Side-chain substitutions in a nanobody directed at TonB

The target is the energy transducer TonB from Bacteroidota: MKVYYLILAVMISPLVGMSQVVEATESKEEVYTIVERMPEFPGGNKAMFEFLGNNIEYPPKAKAKNIQGKVYVNFTISKDGTIRDVKVLRKAHKLLDAEAVRVIKIMPDWIPGMQRGEMVSVSYNLPINFSLTGRKKKNKK

The starting binder is a 115-residue nanobody: QVQLVESGGGLVQAGGSLRLSCAASGFTISNAIVYWYRQAPGKEREWVAAIIVSVGMTEYADSVKGRFTISRDNAKNTVYLQMNSLKPEDTAVYYCYVRGKDEYWGQGTQVTVSA

The two are predicted to dock like this:
Amino acid sequence: MKVYYLILAVMISPLVGMSQVVEATESKEEVYTIVERMPEFPGGNKAMFEFLGNNIEYPPKAKAKNIQGKVYVNFTISKDGTIRDVKVLRKAHKLLDAEAVRVIKIMPDWIPGMQRGEMVSVSYNLPINFSLTGRKKKNKK
Amino acid sequence: QVQLVESGGGLVQAGGSLRLSCAASGFTISNAIVYWYRQAPGKEREWVAAIIVSVGMTEYADSVKGRFTISRDNAKNTVYLQMNSLKPEDTAVYYCYVRGKDEYWGQGTQVTVSA
Repeated sequence: MKVYYLILAVMISPLVGMSQVVEATESKEEVYTIVERMPEFPGGNKAMFEFLGNNIEYPPKAKAKNIQGKVYVNFTISKDGTIRDVKVLRKAHKLLDAEAVRVIKIMPDWIPGMQRGEMVSVSYNLPINFSLTGRKKKNKK
Repeated sequence: QVQLVESGGGLVQAGGSLRLSCAASGFTISNAIVYWYRQAPGKEREWVAAIIVSVGMTEYADSVKGRFTISRDNAKNTVYLQMNSLKPEDTAVYYCYVRGKDEYWGQGTQVTVSA
């Protein structure tokens, strides 16, 4: 789904003696990236951190092979707060990517974004980091 | 019985460094969220840093971001707080904290930063 910013534009044409401002009508597929009020995990960033801590697991096979990395997950928070269209924008490894997606999909509904007094669908990026520093004692300081 | 024991506090000059340790017993920290808090005299306890030990994700209060680093050593069942570029306003008792079935606090370790 493509994300649009809609700007009212006035187009004046010599073939039309008067132009009305043509507003793009809203559609159910319109998804924003930046809005006046961004969507929020219920309870805010602290609650989201605790949710991640309580639900994320280092995949055992990735841990055994010392596979580390940061997964960038993109998802849409609909105007009713539900999560949809979960996808990985920047992969790290298939095992890490799958766990990051799983955790996003089990999140509670979010507080939706708002633009000009209306709730709107918003595309959101969340980085999920998988690190084994401290297990191998590489950074003993 | 869950126990958290902080160590590594002391007196240090401004600009100096200290490394705090939080050693856990009665549970394995590998699946815990470990927090550092501090409380200066006459002030409320404030959050400093946190780590999701299982995956190494960290967060910091704005007042310490870039100066403090939280880390862990699962083999020692221990979380660390590396404090660099210390300032007099960092003077406080530092506590580690784990939320499990109940809230668990360490006894604290004093950090004093002199001018």

The site comprises a target helix running from N45 to N54, the following loop at I56 to Y58, and a strand at P127 to F130 that leads into a second loop. Residues are numbered sequentially along each chain, without an antibody numbering scheme. All structures and effects on binding described here are computed, and none has been tested by experiment.

At the outset, binder I33 and Y35 in CDR1 face the helix, as do A50, I52 and E59 in CDR2. Binder V55 and M57, also in CDR2, reach the strand, and framework R72 hydrogen-bonds to the backbone of target S131 and T133. Each design is made from the running best, initially this starting nanobody, and compared with it.

1. The binder bearing V55I in CDR2 is predicted to engage the target more tightly than the starting design does. Like valine, isoleucine packs against target I56, Y58 and F130 and forms a main-chain hydrogen bond with target S131. The partners are unchanged, so the extra carbon probably fills this hydrophobic patch more completely. V55I is carried forward.

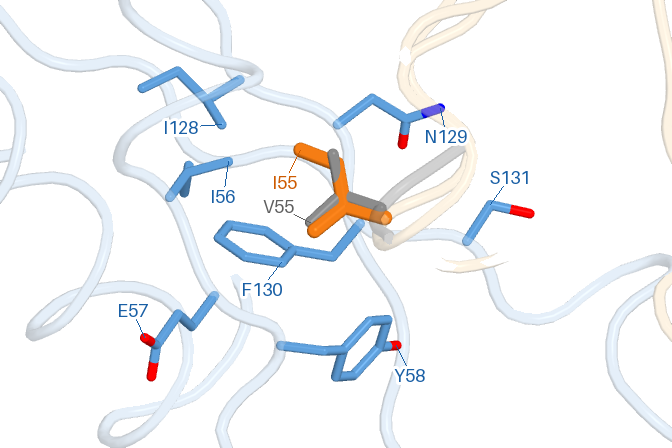
V55I near target I56, Y58, F130 and S131, with the old side chain in gray, the new one in orange and target residues in blue. Here and below, any dashes link polar atoms that lie close in one sampled model; only those that persist from model to model count as bonds in the text.

2. The I33H variant is expected to bind far less tightly than the running best. In CDR1, isoleucine lies against target F49, E50 and G53, whereas the histidine design has no reliable placement on the target. A flat, polar ring may be a poor substitute for a branched hydrocarbon against this helix. I33 stays.

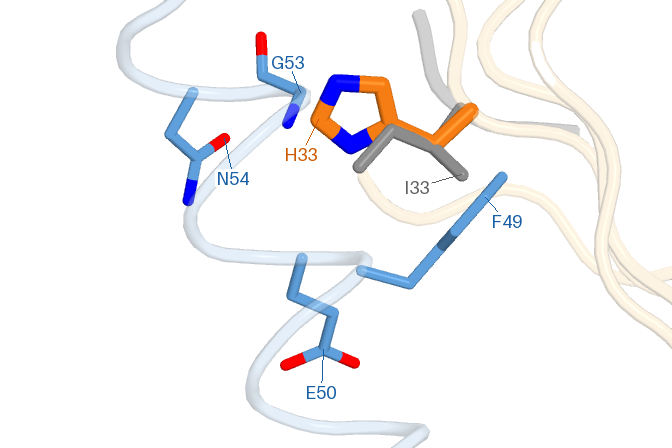
I33H beside target F49, E50, G53 and N54.

3. Against the running best, V53R in CDR2 is modeled as binding much worse. The valine makes no consistent contact with the target, yet with arginine the binding arrangement becomes uncertain. Lost contacts cannot explain this, although a long, charged side chain might crowd the interface or disturb the loop. V53 is retained.

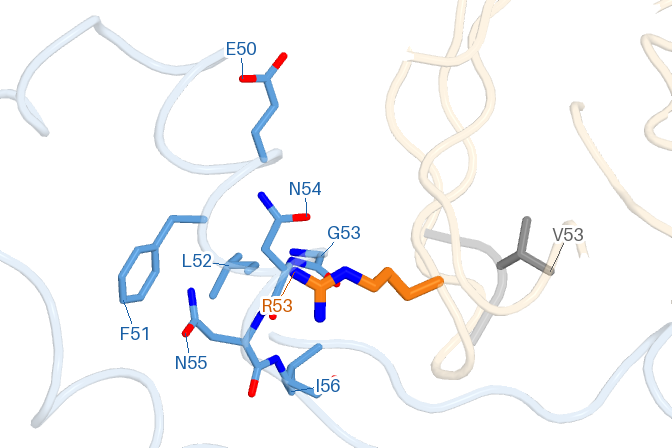
V53R overlaid on the earlier design's pose, near target residues E50 to I56.

4. Together, Y35V, S54L and R99P amount to a large predicted loss for binding. Binder Y35 hydrogen-bonds to target E50, S54 only grazes target I56 and Y58, and R99 in CDR3 just brushes target E50. The variant has no dependable pose. Valine cannot supply the tyrosine's hydrogen bond, and proline restricts the backbone, but their effects cannot be separated from that of the leucine. All three are dropped.

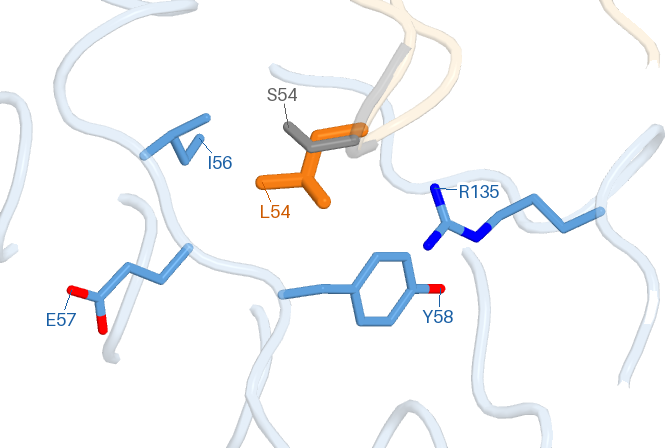
S54L beside target I56, E57, Y58 and R135.

5. The I52M substitution is expected to leave the binder much less able to bind the target. Binder I52 in CDR2 nestles against F49, L52 and G53 of the target helix, and with methionine the complex is no longer modeled with confidence. Both residues are hydrophobic and similar in size, which suggests that the branched shape of isoleucine matters. I52 stays.

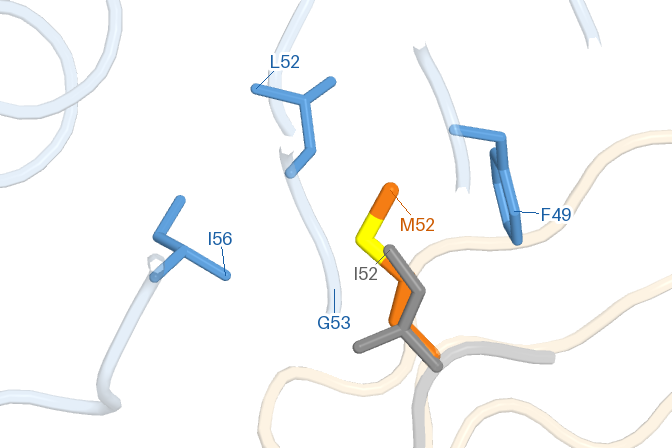
I52M beside target F49, L52, G53 and I56.

6. By the model's reckoning, the S54R variant is a stronger binder than the running best. Serine in CDR2 scarcely reaches target I56 and Y58. Arginine hydrogen-bonds to the backbone of target G53 and I56 and forms a salt bridge with target E57. Its length and multiple hydrogen-bond donors appear well suited to the end of a helix, where backbone carbonyls are often exposed. S54R joins V55I in the running best.

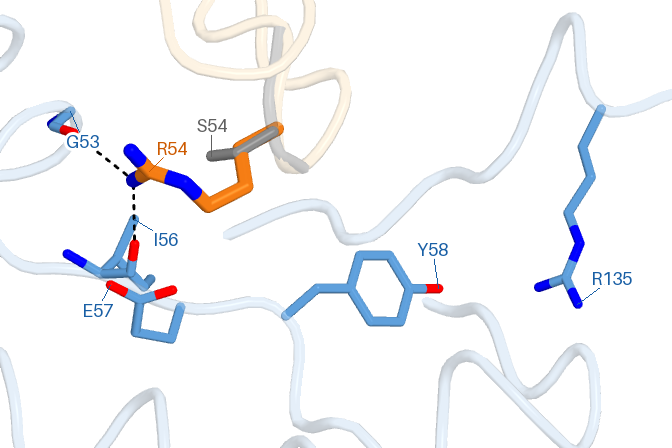
S54R near target G53, I56, E57 and Y58.

7. The binder bearing Y35L is predicted to engage the target far less tightly than the running best does. The CDR1 tyrosine donates a hydrogen bond to target E50, and with leucine no convincing complex emerges. Here position 35 changes alone, so the tyrosine itself is implicated, probably through its hydroxyl, the reach of its ring, or both. Y35 is kept.

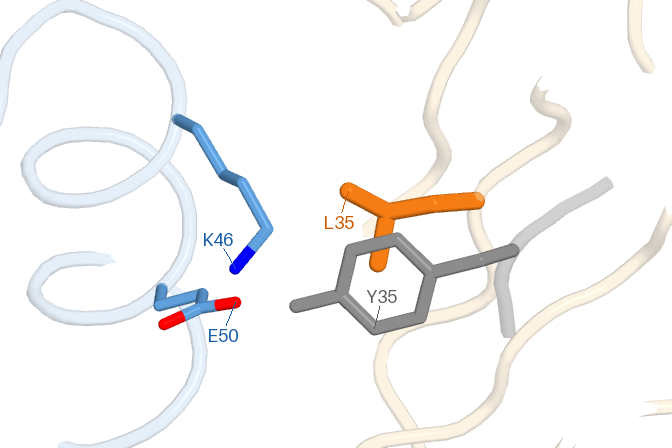
Y35L beside target K46 and E50.

8. The variant combining R54N, I55W and T58I in CDR2 is expected to bind much less tightly than the running best. Its position on the target is unresolved. Asparagine lacks the reach and charge with which R54 engages target G53, I56 and E57, and tryptophan may be too large for the patch that I55 occupies. Binder T58 makes only glancing contact with target F49. No single substitution can be blamed, and none is kept.

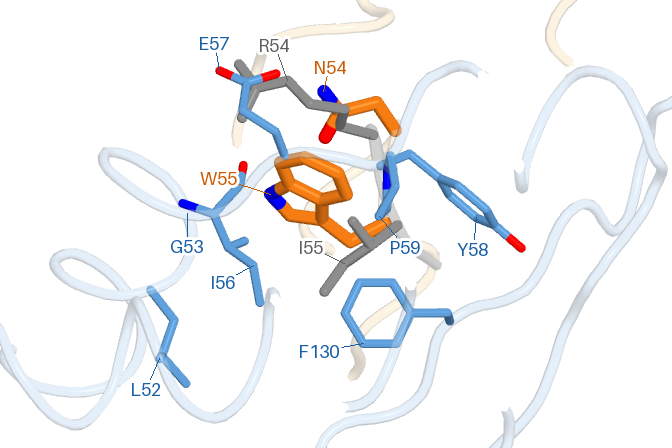
I55W and R54N overlaid on the earlier design's pose, near target I56, E57, Y58 and F130.

9. Compared with the running best, G56D in CDR2 is modeled as binding worse. Glycine hardly meets target N129 and S131, while aspartate hydrogen-bonds to N129 through its backbone and both packs against and hydrogen-bonds to S131. However, binder R54 loses its salt bridge with target E57, and binder I55 loses contact with target Y58. These losses may outweigh the local gains. The running best is unchanged.

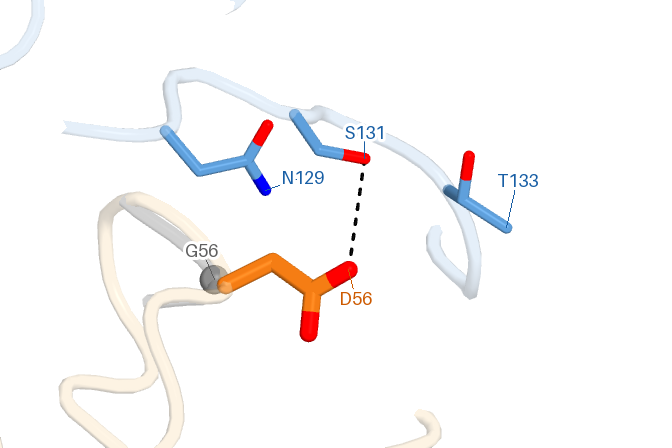
G56D beside target N129, S131 and T133.

10. Together, A50L, G56D and T58Y in CDR2 bring a large predicted gain for binding. Binder L50 packs on target F49, as alanine did, but offers more hydrophobic surface. Binder D56 makes a backbone hydrogen bond to target N129 and a salt bridge with target R135. The new tyrosine at binder position 58 also lies against R135, a favorable pairing of an aromatic ring with arginine.

The binder shifts on the target. Its Y35 now packs on target E50, its framework W47 meets target K46, and its I55 gains a backbone hydrogen bond to target N129. Meanwhile, binder I33 leaves target F49, and binder R72 loses its bond to target T133. Since G56D alone is unfavorable, its value may depend on its neighbors, but the individual contributions are unknown. All three are carried forward.

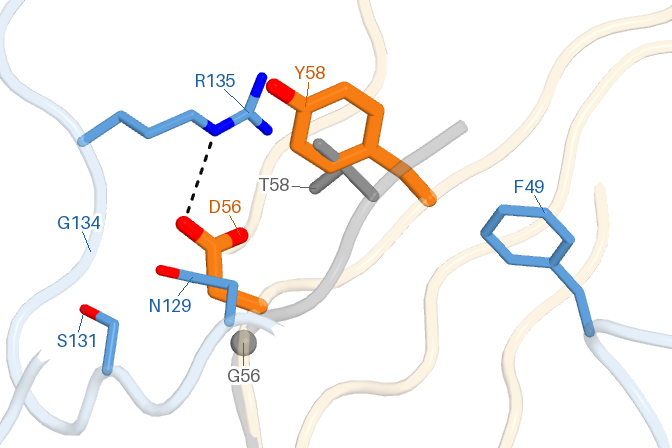
G56D and T58Y near target F49, N129, S131 and R135.

11. The R54N substitution is expected to leave the binder far less able to bind the target. In the current pose, binder R54 hydrogen-bonds to the backbone of target I56, and the asparagine design cannot be placed reliably. Asparagine can also donate hydrogen bonds, so polarity alone seems insufficient, and arginine's length or charge is probably needed. R54 stays.

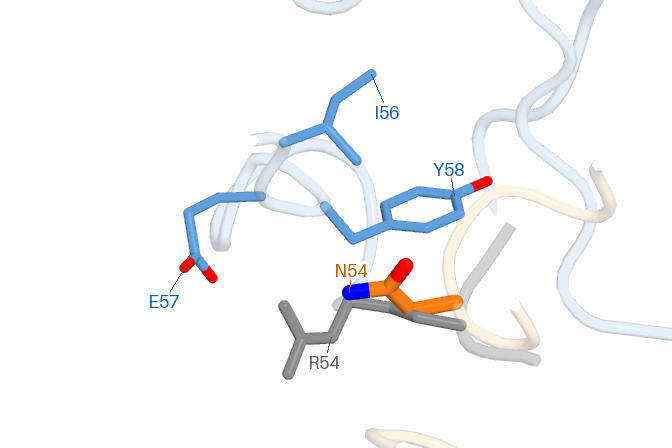
R54N overlaid on the earlier design's pose, near target I56, E57 and Y58.

12. According to the model, the I52W variant is a much weaker binder than the running best. Isoleucine's packing against target F49, L52 and G53 gives way to an ill-defined complex. The indole ring is probably too bulky to sit so close to the helix. As with methionine, hydrophobicity does not appear to compensate for a different shape, and I52 is retained.

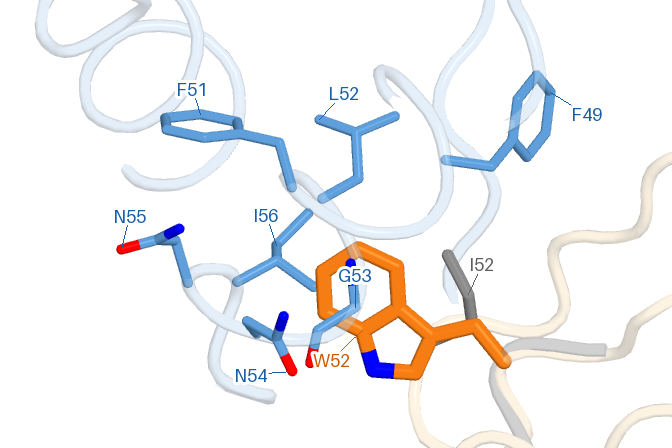
I52W overlaid on the earlier design's pose, near target F49, L52, G53 and I56.

13. The binder bearing Y35G, I55E and E59D is predicted to engage the target far less tightly than the running best does. It adopts no trustworthy pose. Glycine removes the side chain that contacts target K46 and E50, and glutamate puts a charge where I55 meets hydrophobic target residues. Aspartate shortens binder E59, which hydrogen-bonds to target N45 and rests on target F49. Any of these could contribute, and all are discarded.

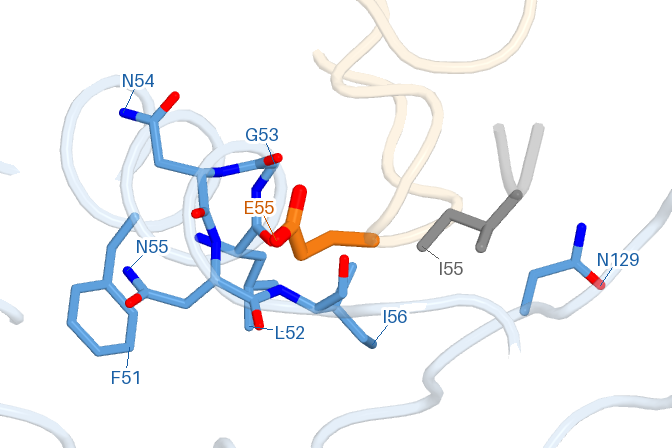
I55E overlaid on the earlier design's pose, near target L52, G53, I56 and N129.

14. The variant with Y35M, R54Q and Y58F is expected to bind much less tightly than the running best. No clear binding arrangement is found. Methionine cannot reproduce the hydrogen bond from binder Y35 to target E50, and glutamine is shorter than the arginine that reaches target I56, as well as uncharged. Phenylalanine preserves the ring that meets target R135, and this combination cannot show whether the missing hydroxyl matters. None is kept.

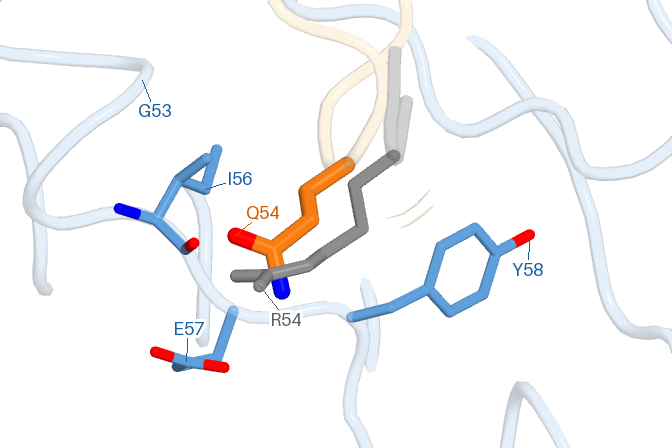
R54Q overlaid on the earlier design's pose, near target G53, I56, E57 and Y58.

15. Relative to the running best, I52V is modeled as binding far worse. Valine keeps contact with target F49 but loses target L52 and G53, and the binder moves. Binder L50 picks up target K46 and E50, and binder R54 forms a main-chain hydrogen bond with target S131. However, binder I55 loses its packing on target Y58 and F130 and its bond to target N129. One carbon at position 52 thus seems to help align the whole loop. I52 stays.

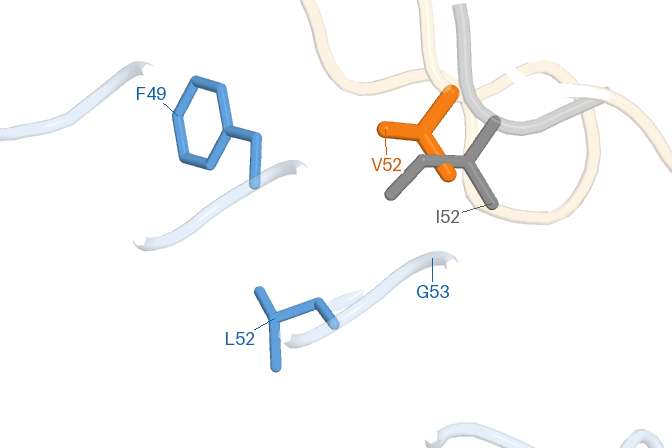
I52V beside target F49, L52 and G53.

16. Made in the current running best, Y35L is a large predicted loss for binding. The tyrosine now packs on target K46 and E50 as well as hydrogen-bonding to E50, and leucine again leaves the pose in doubt. The improvements in CDR2 apparently do not make this CDR1 residue dispensable, and Y35 remains.

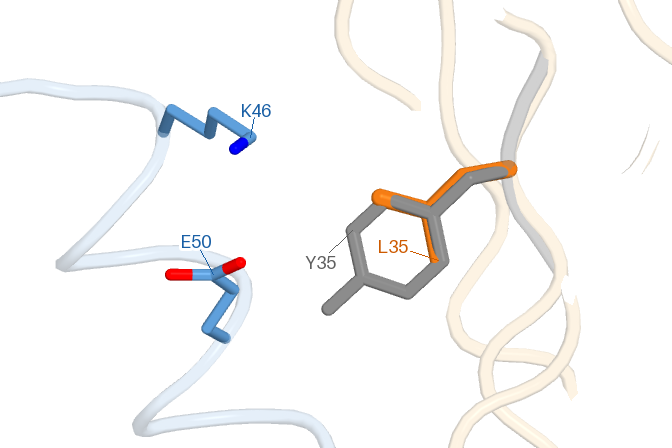
Y35L overlaid on the earlier design's pose, near target K46 and E50.

17. The I33T substitution is expected to leave the binder much less able to bind the target. Isoleucine covers target E50 and G53, while threonine yields no well-defined complex. Threonine retains the branching but is smaller and more polar. Taken with the histidine result, this suggests a need for a nonpolar side chain of about isoleucine's size. I33 is kept.

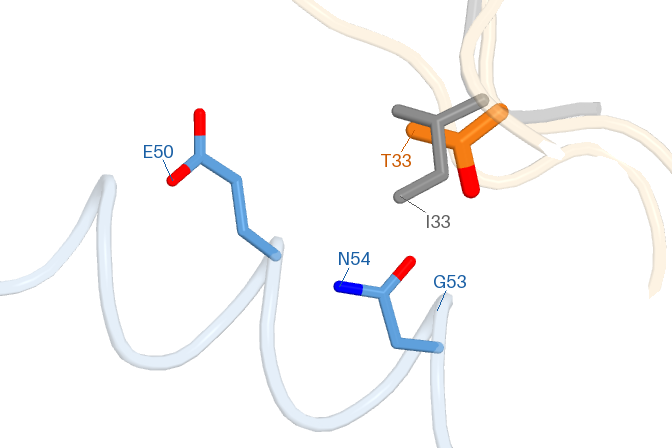
I33T beside target E50, G53 and N54.

18. By the model's estimate, the E59I variant is a far weaker binder than the running best. The CDR2 glutamate lies along target F49 and hydrogen-bonds to target N45, and with isoleucine the binder's placement is uncertain. Isoleucine could in principle pack on an aromatic ring, but it has no polar tip for N45, which may explain the loss. E59 stays.

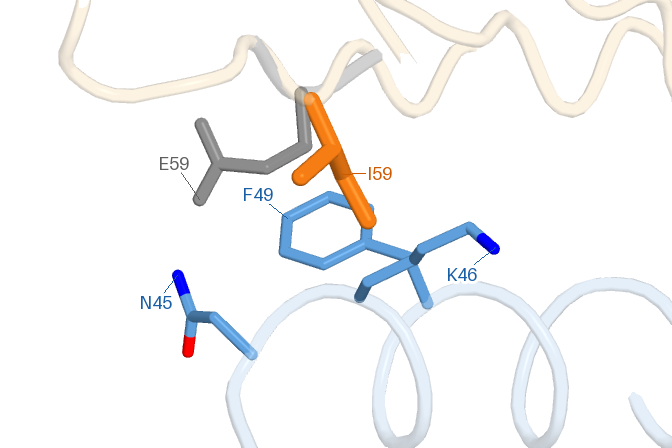
E59I overlaid on the earlier design's pose, near target N45, K46 and F49.

The best design overall is design 10, which carries A50L, S54R, V55I, G56D and T58Y. It has a confidently modeled interface and is predicted to bind far better than the starting nanobody.

Its sequence is: QVQLVESGGGLVQAGGSLRLSCAASGFTISNAIVYWYRQAPGKEREWVALIIVRIDMYEYADSVKGRFTISRDNAKNTVYLQMNSLKPEDTAVYYCYVRGKDEYWGQGTQVTVSA

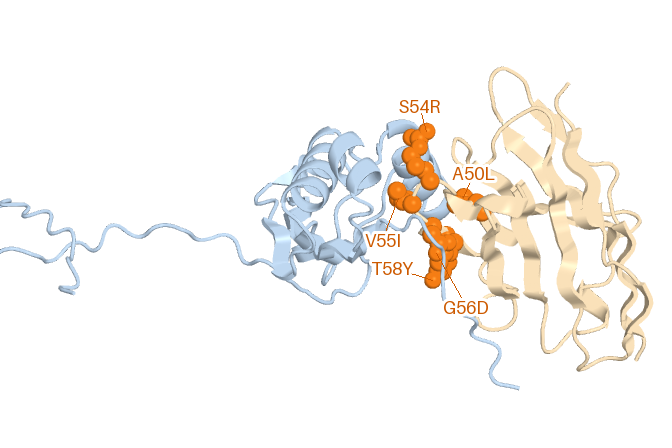
The final complex, with the target in pale blue, the binder in pale orange and the side chains that differ from the start as orange spheres.

Against this target, the predictions favor closely fitted nonpolar side chains on the helix face formed by F49, L52 and G53. Binder I52 is central, with I33, L50 and M57 around it. They also favor polar groups at the edges of this face: binder Y35 for target E50, and binder E59 for target N45. Framework Y37 and W47 add contacts with target K46, though neither is varied here.

Beyond the helix, the predictions favor isoleucine at binder position 55, against target I56, Y58 and F130, with its backbone bonded to target N129 and S131. A long, positive donor at binder position 54 suits the backbone of target I56. The acidic D56 and aromatic Y58 of the binder both engage target R135, and are supported only as a set with L50.

The changes to avoid, on these predictions, are larger, smaller or unbranched replacements for binder I52, polar replacements for I33, aliphatic residues in place of Y35 or E59, shorter neutral residues in place of R54, and arginine at position 53.